User: My target is the glycine cleavage system H protein from Branchiostoma: MAAVAMRCARGLAFGATKLLTSTQTPTYYGAQTFRRFSRTVTAFDSVKKFTKDHEWISMDGTTGTIGITNHAQESLGELVYVDLPEVGKEVSKGEECGTVESVKAASDLLAPVSGVCIEVNSALEGAPELINKSPHEEGWILKMKLSKPEELEELMDEEAYQAFVKSEEQES

The starting design is a 69-residue minibinder: DNHRNMKDIRRLYKRIYKIMQSKKSLEEKKADFRDALARAEYLYDENPDNPEFRRDLQEIIDLLKFLIQ

Backbone model:
Amino acid sequence: MAAVAMRCARGLAFGATKLLTSTQTPTYYGAQTFRRFSRTVTAFDSVKKFTKDHEWISMDGTTGTIGITNHAQESLGELVYVDLPEVGKEVSKGEECGTVESVKAASDLLAPVSGVCIEVNSALEGAPELINKSPHEEGWILKMKLSKPEELEELMDEEAYQAFVKSEEQES
Amino acid sequence: DNHRNMKDIRRLYKRIYKIMQSKKSLEEKKADFRDALARAEYLYDENPDNPEFRRDLQEIIDLLKFLIQ
């Protein structure tokens, strides 16, 4: 059953498709501009790529915002501590760049891509539970200036990530 | 599981260091040390059959109790 919903409901161009995704294609007079234009504040900031370690990244130009998925925060339980990197730290894809902890569990935050940390969500120092409450929005963890934007091509889109999560659950 | 246990020890020491370097008040730092202590004690209680891990955790627990005083 195709996910027409992917296209129509999300305003994400991947909704759809082809030429009709073409809606984006007809706006190829400035395809990049169209993507920015069709990405209203919420839509632009909500387009995400994912890792097998349950991190997400959302891009604005060459700046990526990074957090953990709803699946990850559910698995960890209520978070009580977040270890944030220093602003200015260079990290390579897959390198540990932070930690999220509940009383019962801890998980490393692995950089989805290579770059330099340019901002951290300081609200998490006093309110780590923002990650539980709003993992894909207010619970963002850090922002990076990407040094190797081509690494984004190695990441999963949302549909692939959901299939991955489903396959992980079925293996147990 | 020794790899995971060593990582938990490293995380706890890093957390203590970060709290010490924070610009919070002394009372706020003590509250943060109490949260770290809760984690260390949880790990201690959940690992009764690992004497090396418990020894490392006990050192951290003793340090945190000193810092909270």

How does it sit on the target?

Reply: Binder helix 1 lays positive side chains against acidic target residues: K7 pairs with E96 and D108, R11 with D108, K14 and K18 with D83, and R15 with E101. On helix 2, R39 and Y42 meet the target loop around V103 and K104. All structures and outcomes here are computed predictions, not experimental measurements.

User: What does R11H/R39N do?

Reply: Besides its salt bridge, R11 rests against target A106. R39 hydrogen-bonds to the target backbone at V103 and K104 and lies against V103 and A105. This mutant is strongly disfavored by the calculation. No reliable pose emerges, perhaps because the shorter, largely neutral replacements cannot reach those partners.

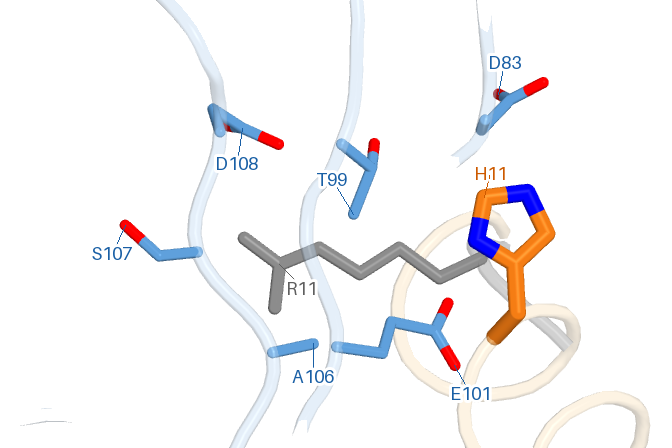
R11H near target A106 and D108, with the old side chain gray, the new one orange and target residues blue. In every panel, a dashed line is a polar contact in that particular model; the discussion ignores those that don't recur across predictions.

User: And D8I/Y42L?

Reply: D8, on helix 1, has no steady target contact, while Y42 leans on target V103 and K104. The modelled interaction gets much weaker, leaving the binder's placement uncertain. Losing the ring may matter, but this pair cannot separate the swaps.

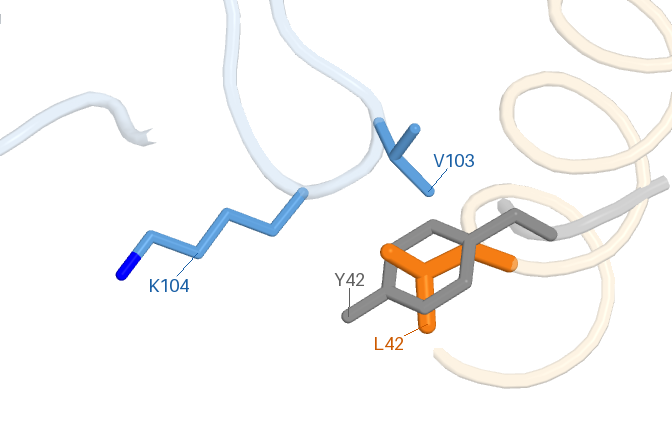
Y42L beside target V103 and K104.

User: What about R15W/R39M?

Reply: R15 lies against target Y81 while pairing with E101, and R39 holds the target loop's backbone. The modelled interface deteriorates sharply, with no dependable pose. Both replacements are uncharged, so bulk probably cannot stand in for arginine's polar contacts.

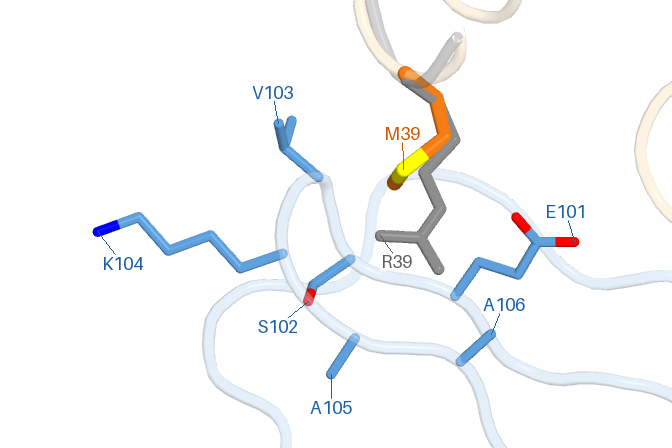
R39M laid onto the earlier pose, near target V103, K104 and A105.

User: How does Y42L fare alone?

Reply: It removes the ring lying against target V103 and K104, and is predicted to diminish binding, though less than with D8I. The pose is again uncertain. Leucine may cover this loop less well than a broad aromatic ring.

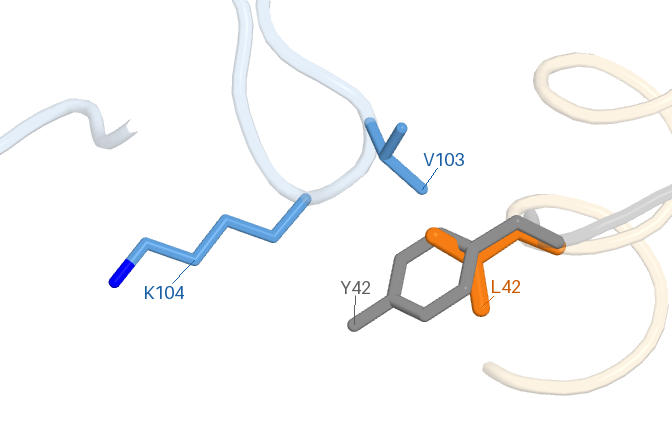
Y42L with target V103 and K104.

User: What is the prediction for R11N/R39M?

Reply: It replaces the arginines that engage target D108 and the V103 loop, and the calculation disfavors it heavily. No trustworthy pose remains, plausibly because both contacting helices lose an anchor.

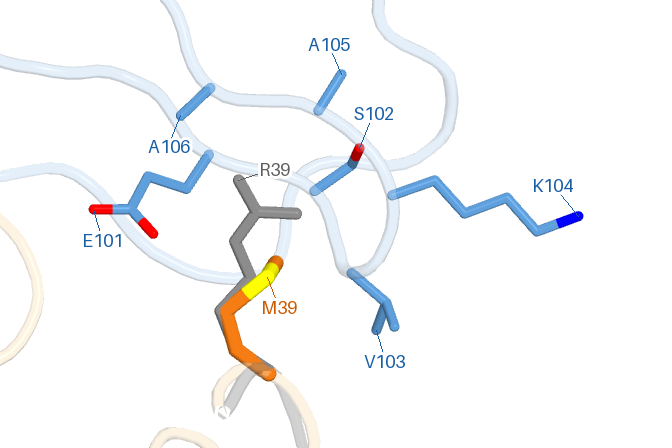
R39M overlaid on the earlier pose, beside target V103, K104 and A105.

User: What happens with K7R/K18R?

Reply: K7 bridges to target E96 and D108, and K18 to target D83. Predicted binding is essentially unchanged, so the start remains the working design. R18 keeps its salt bridge, whereas R7 only grazes D108. Preserving positive charge may be enough here.

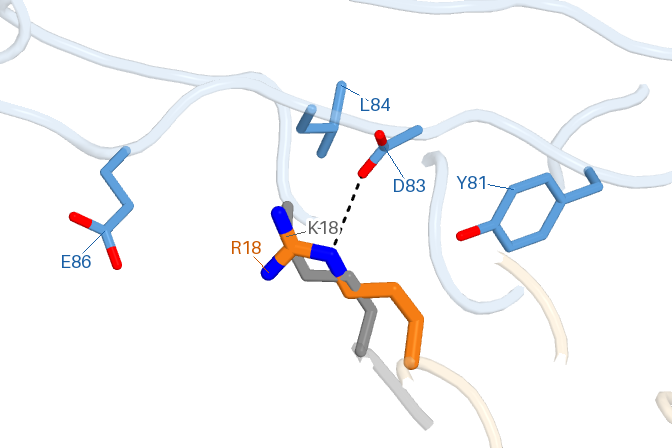
K18R near target D83 and L84.

User: What of K7H/R11N?

Reply: Both original residues pair with target D108, and K7 also reaches target E96. The modelled interaction becomes far weaker, and the binder has no well-defined placement. That acidic patch probably needs positive partners, which asparagine and a mostly neutral histidine fail to supply.

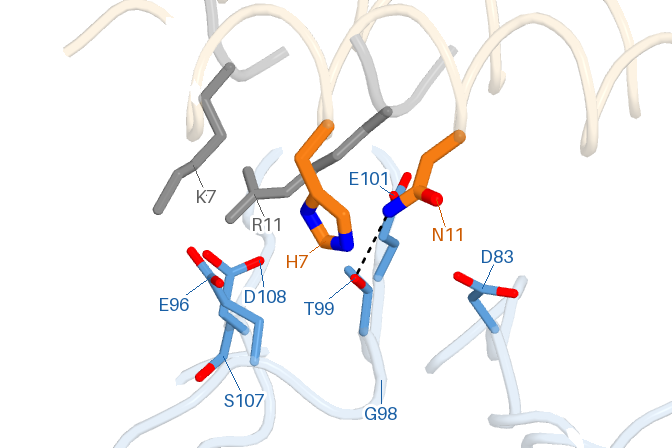
R11N and K7H near target E96 and D108.

User: How about R10Y/D35T?

Reply: Neither R10 on helix 1 nor D35 on helix 2 touches the target steadily. This mutant is favored by the calculation and becomes the working design. The pose shifts and T35 meets target V80, while Y10 has no lasting contact. Removing a charge near the nonpolar valine may help, though neither swap is isolated.

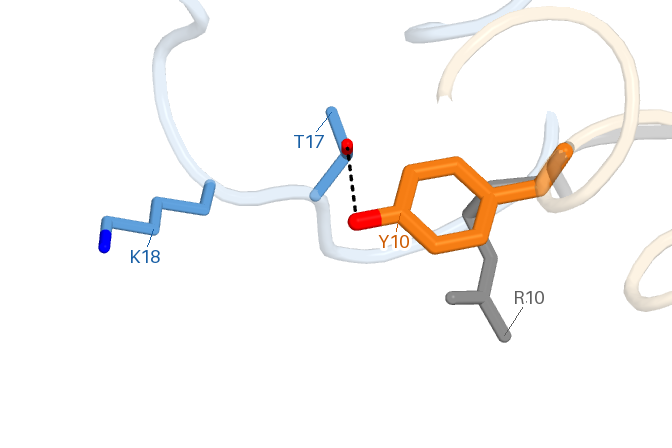
R10Y with the old binder laid onto the new pose, near target T17 and target K18.

User: What does S22R do on that background?

Reply: S22 sits in a binder loop without a regular target partner. The swap is predicted to boost binding and joins the working design. R22 rests against target E125, and binder K18 gains a hydrogen bond to the backbone of target L84. The longer side chain seems to extend the interface.

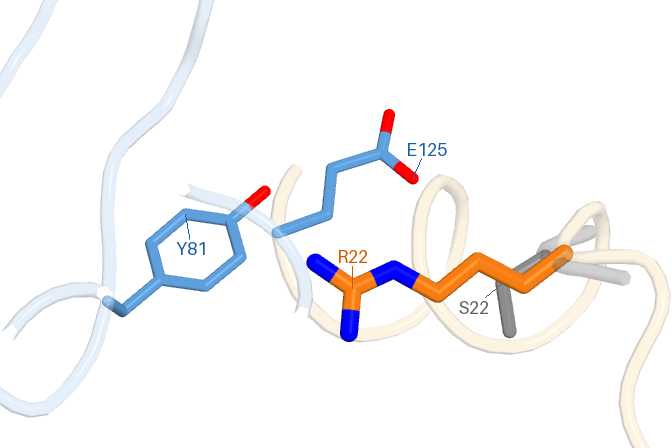
S22R near target Y81 and E125.

User: And T35L?

Reply: T35 touches target V80. The modelled interaction stays about the same, so threonine is retained. The pose shifts, but leucine meets the same valine, suggesting that extra nonpolar bulk alone adds little.

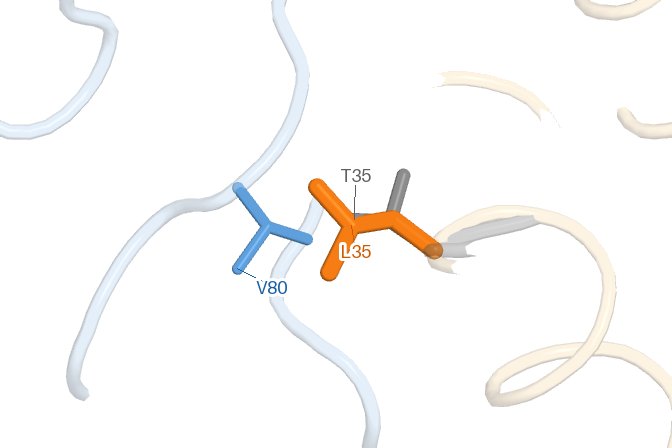
T35L beside target V80, with the old binder laid onto the new pose.

User: What comes of K14D/Y42V?

Reply: In the working design, K14 lies against target D83 and forms a salt bridge with it, while Y42 contacts target K104. The modelled interface deteriorates badly. D14 puts a negative charge near D83, and V42 only brushes target V103. In the shifted pose, binder K18 loses its bond to target L84. New contacts, including one from R22 to the backbone of target V82, apparently cannot offset the repulsion and the missing ring.

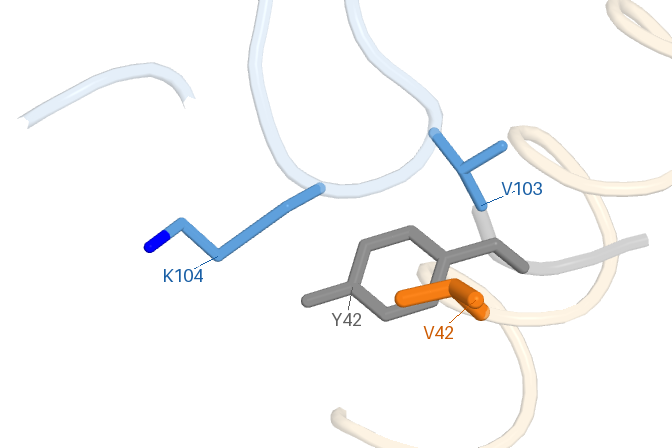
Y42V near target V103 and K104.

User: What about K18W/T35V?

Reply: K18 engages target D83 and the L84 backbone, and T35 meets target V80. The pair is predicted to diminish binding greatly. W18 merely skims target E86, and binder A38 loses contact with target V103. Since V35 still touches V80, losing lysine's polar contacts is the likelier cause.

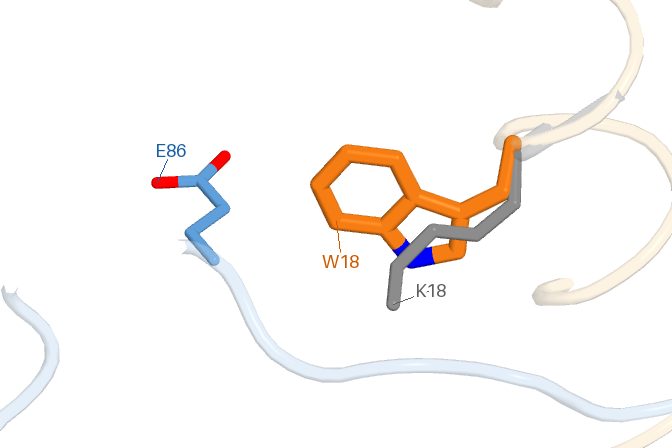
K18W near target E86, with the old binder laid onto the new pose.

User: How does R11E/R15I fare?

Reply: R11 now lies against target T99 and A106 and pairs with D108; R15 contacts target Y81 and E101. The calculation strongly disfavors this mutant and gives no reliable pose. Neither replacement can keep those salt bridges, and glutamate probably repels D108.

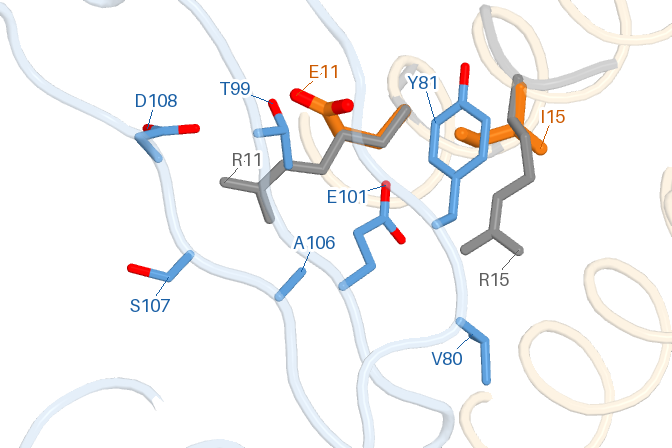
R11E and R15I laid onto the earlier pose, near target Y81, E101 and D108.

User: And T35L/E59P?

Reply: T35 rests on target V80, while E59, on helix 3, has no steady target contact. The modelled interface improves, and both swaps enter the working design. The pose shifts, with L35 against V80 and P59 lacking a target partner. T35L alone is neutral, which implicates E59P, at least alongside leucine. The contacts do not explain why, and proline usually strains a helix.

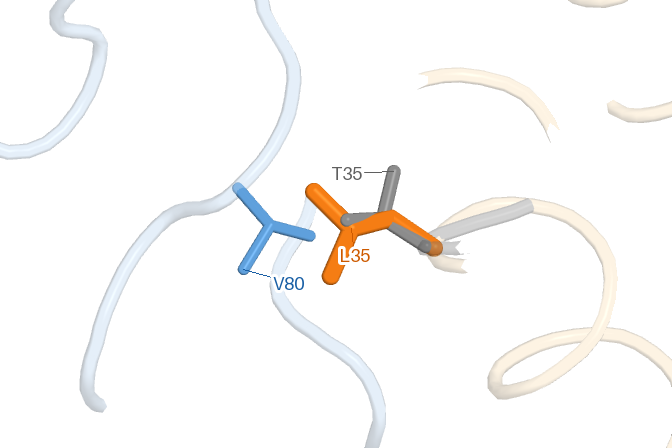
T35L beside target V80.

User: What does R11K/R39W do?

Reply: R11 contacts target A106 and D108, and R39 bonds to the target backbone at V103 and K104. The modelled interaction gets much weaker, with no settled pose. Keeping a positive charge at 11 is insufficient in this pair. Lysine may lack the reach, or tryptophan may fit the loop poorly.

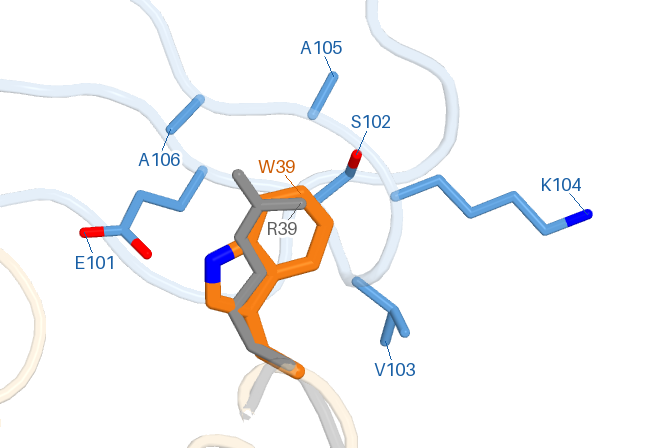
R39W laid onto the earlier pose, near target V103, K104 and A105.

User: And R11M/R39W?

Reply: The same arginines, facing target D108 and the V103 loop, are replaced. This mutant is heavily disfavored by the calculation, and its placement is unresolved. Methionine cannot form a salt bridge, and tryptophan probably cannot reproduce the backbone bonds, but their separate costs are unknown.

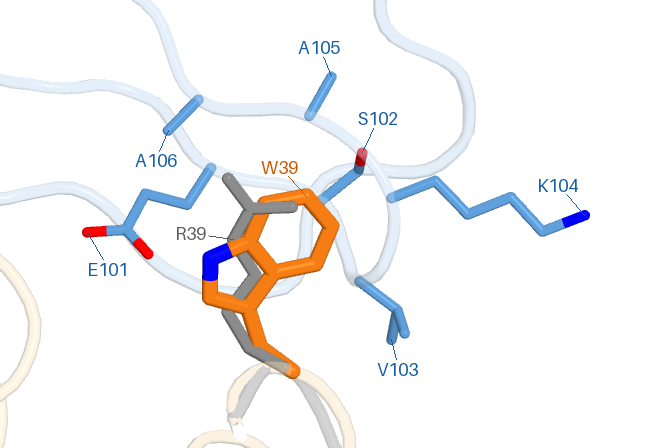
R39W overlaid on the earlier pose, beside target V103, K104 and A105.

User: Which design ranks highest overall?

Reply: The one carrying R10Y/S22R/D35L/E59P: DNHRNMKDIYRLYKRIYKIMQRKKSLEEKKADFRLALARAEYLYDENPDNPEFRRDLQPIIDLLKFLIQ

It is predicted to bind far better than the start, with a confidently modelled interface.

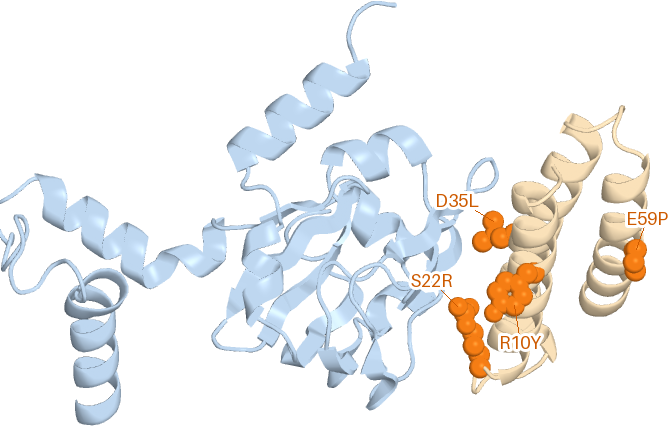
The final complex, with the target pale blue, the binder pale orange and side chains that differ from the start as orange spheres.

User: What does this target want from a binder?

Reply: The predictions favor long, positive side chains along helix 1: K7 and R11 for the target's E96 and D108 patch, K14 and K18 for target D83, and R15 for target E101 and Y81. Arginines at 7 and 18 are tolerated together.

On helix 2, they favor R39 bonding to the target loop's backbone, A38 against target V103, an aromatic Y42 against target K104, and an uncharged residue such as leucine or threonine at 35 beside target V80. R22 is also favored, although its contact with target E125 does not persist in the final model.

They argue against acidic side chains facing the target's acids and against smaller aliphatic residues at 42. Every mutant replacing R11, R15 or R39 fares far worse in the calculation, though each carries a second swap, so keeping those arginines is the cautious choice.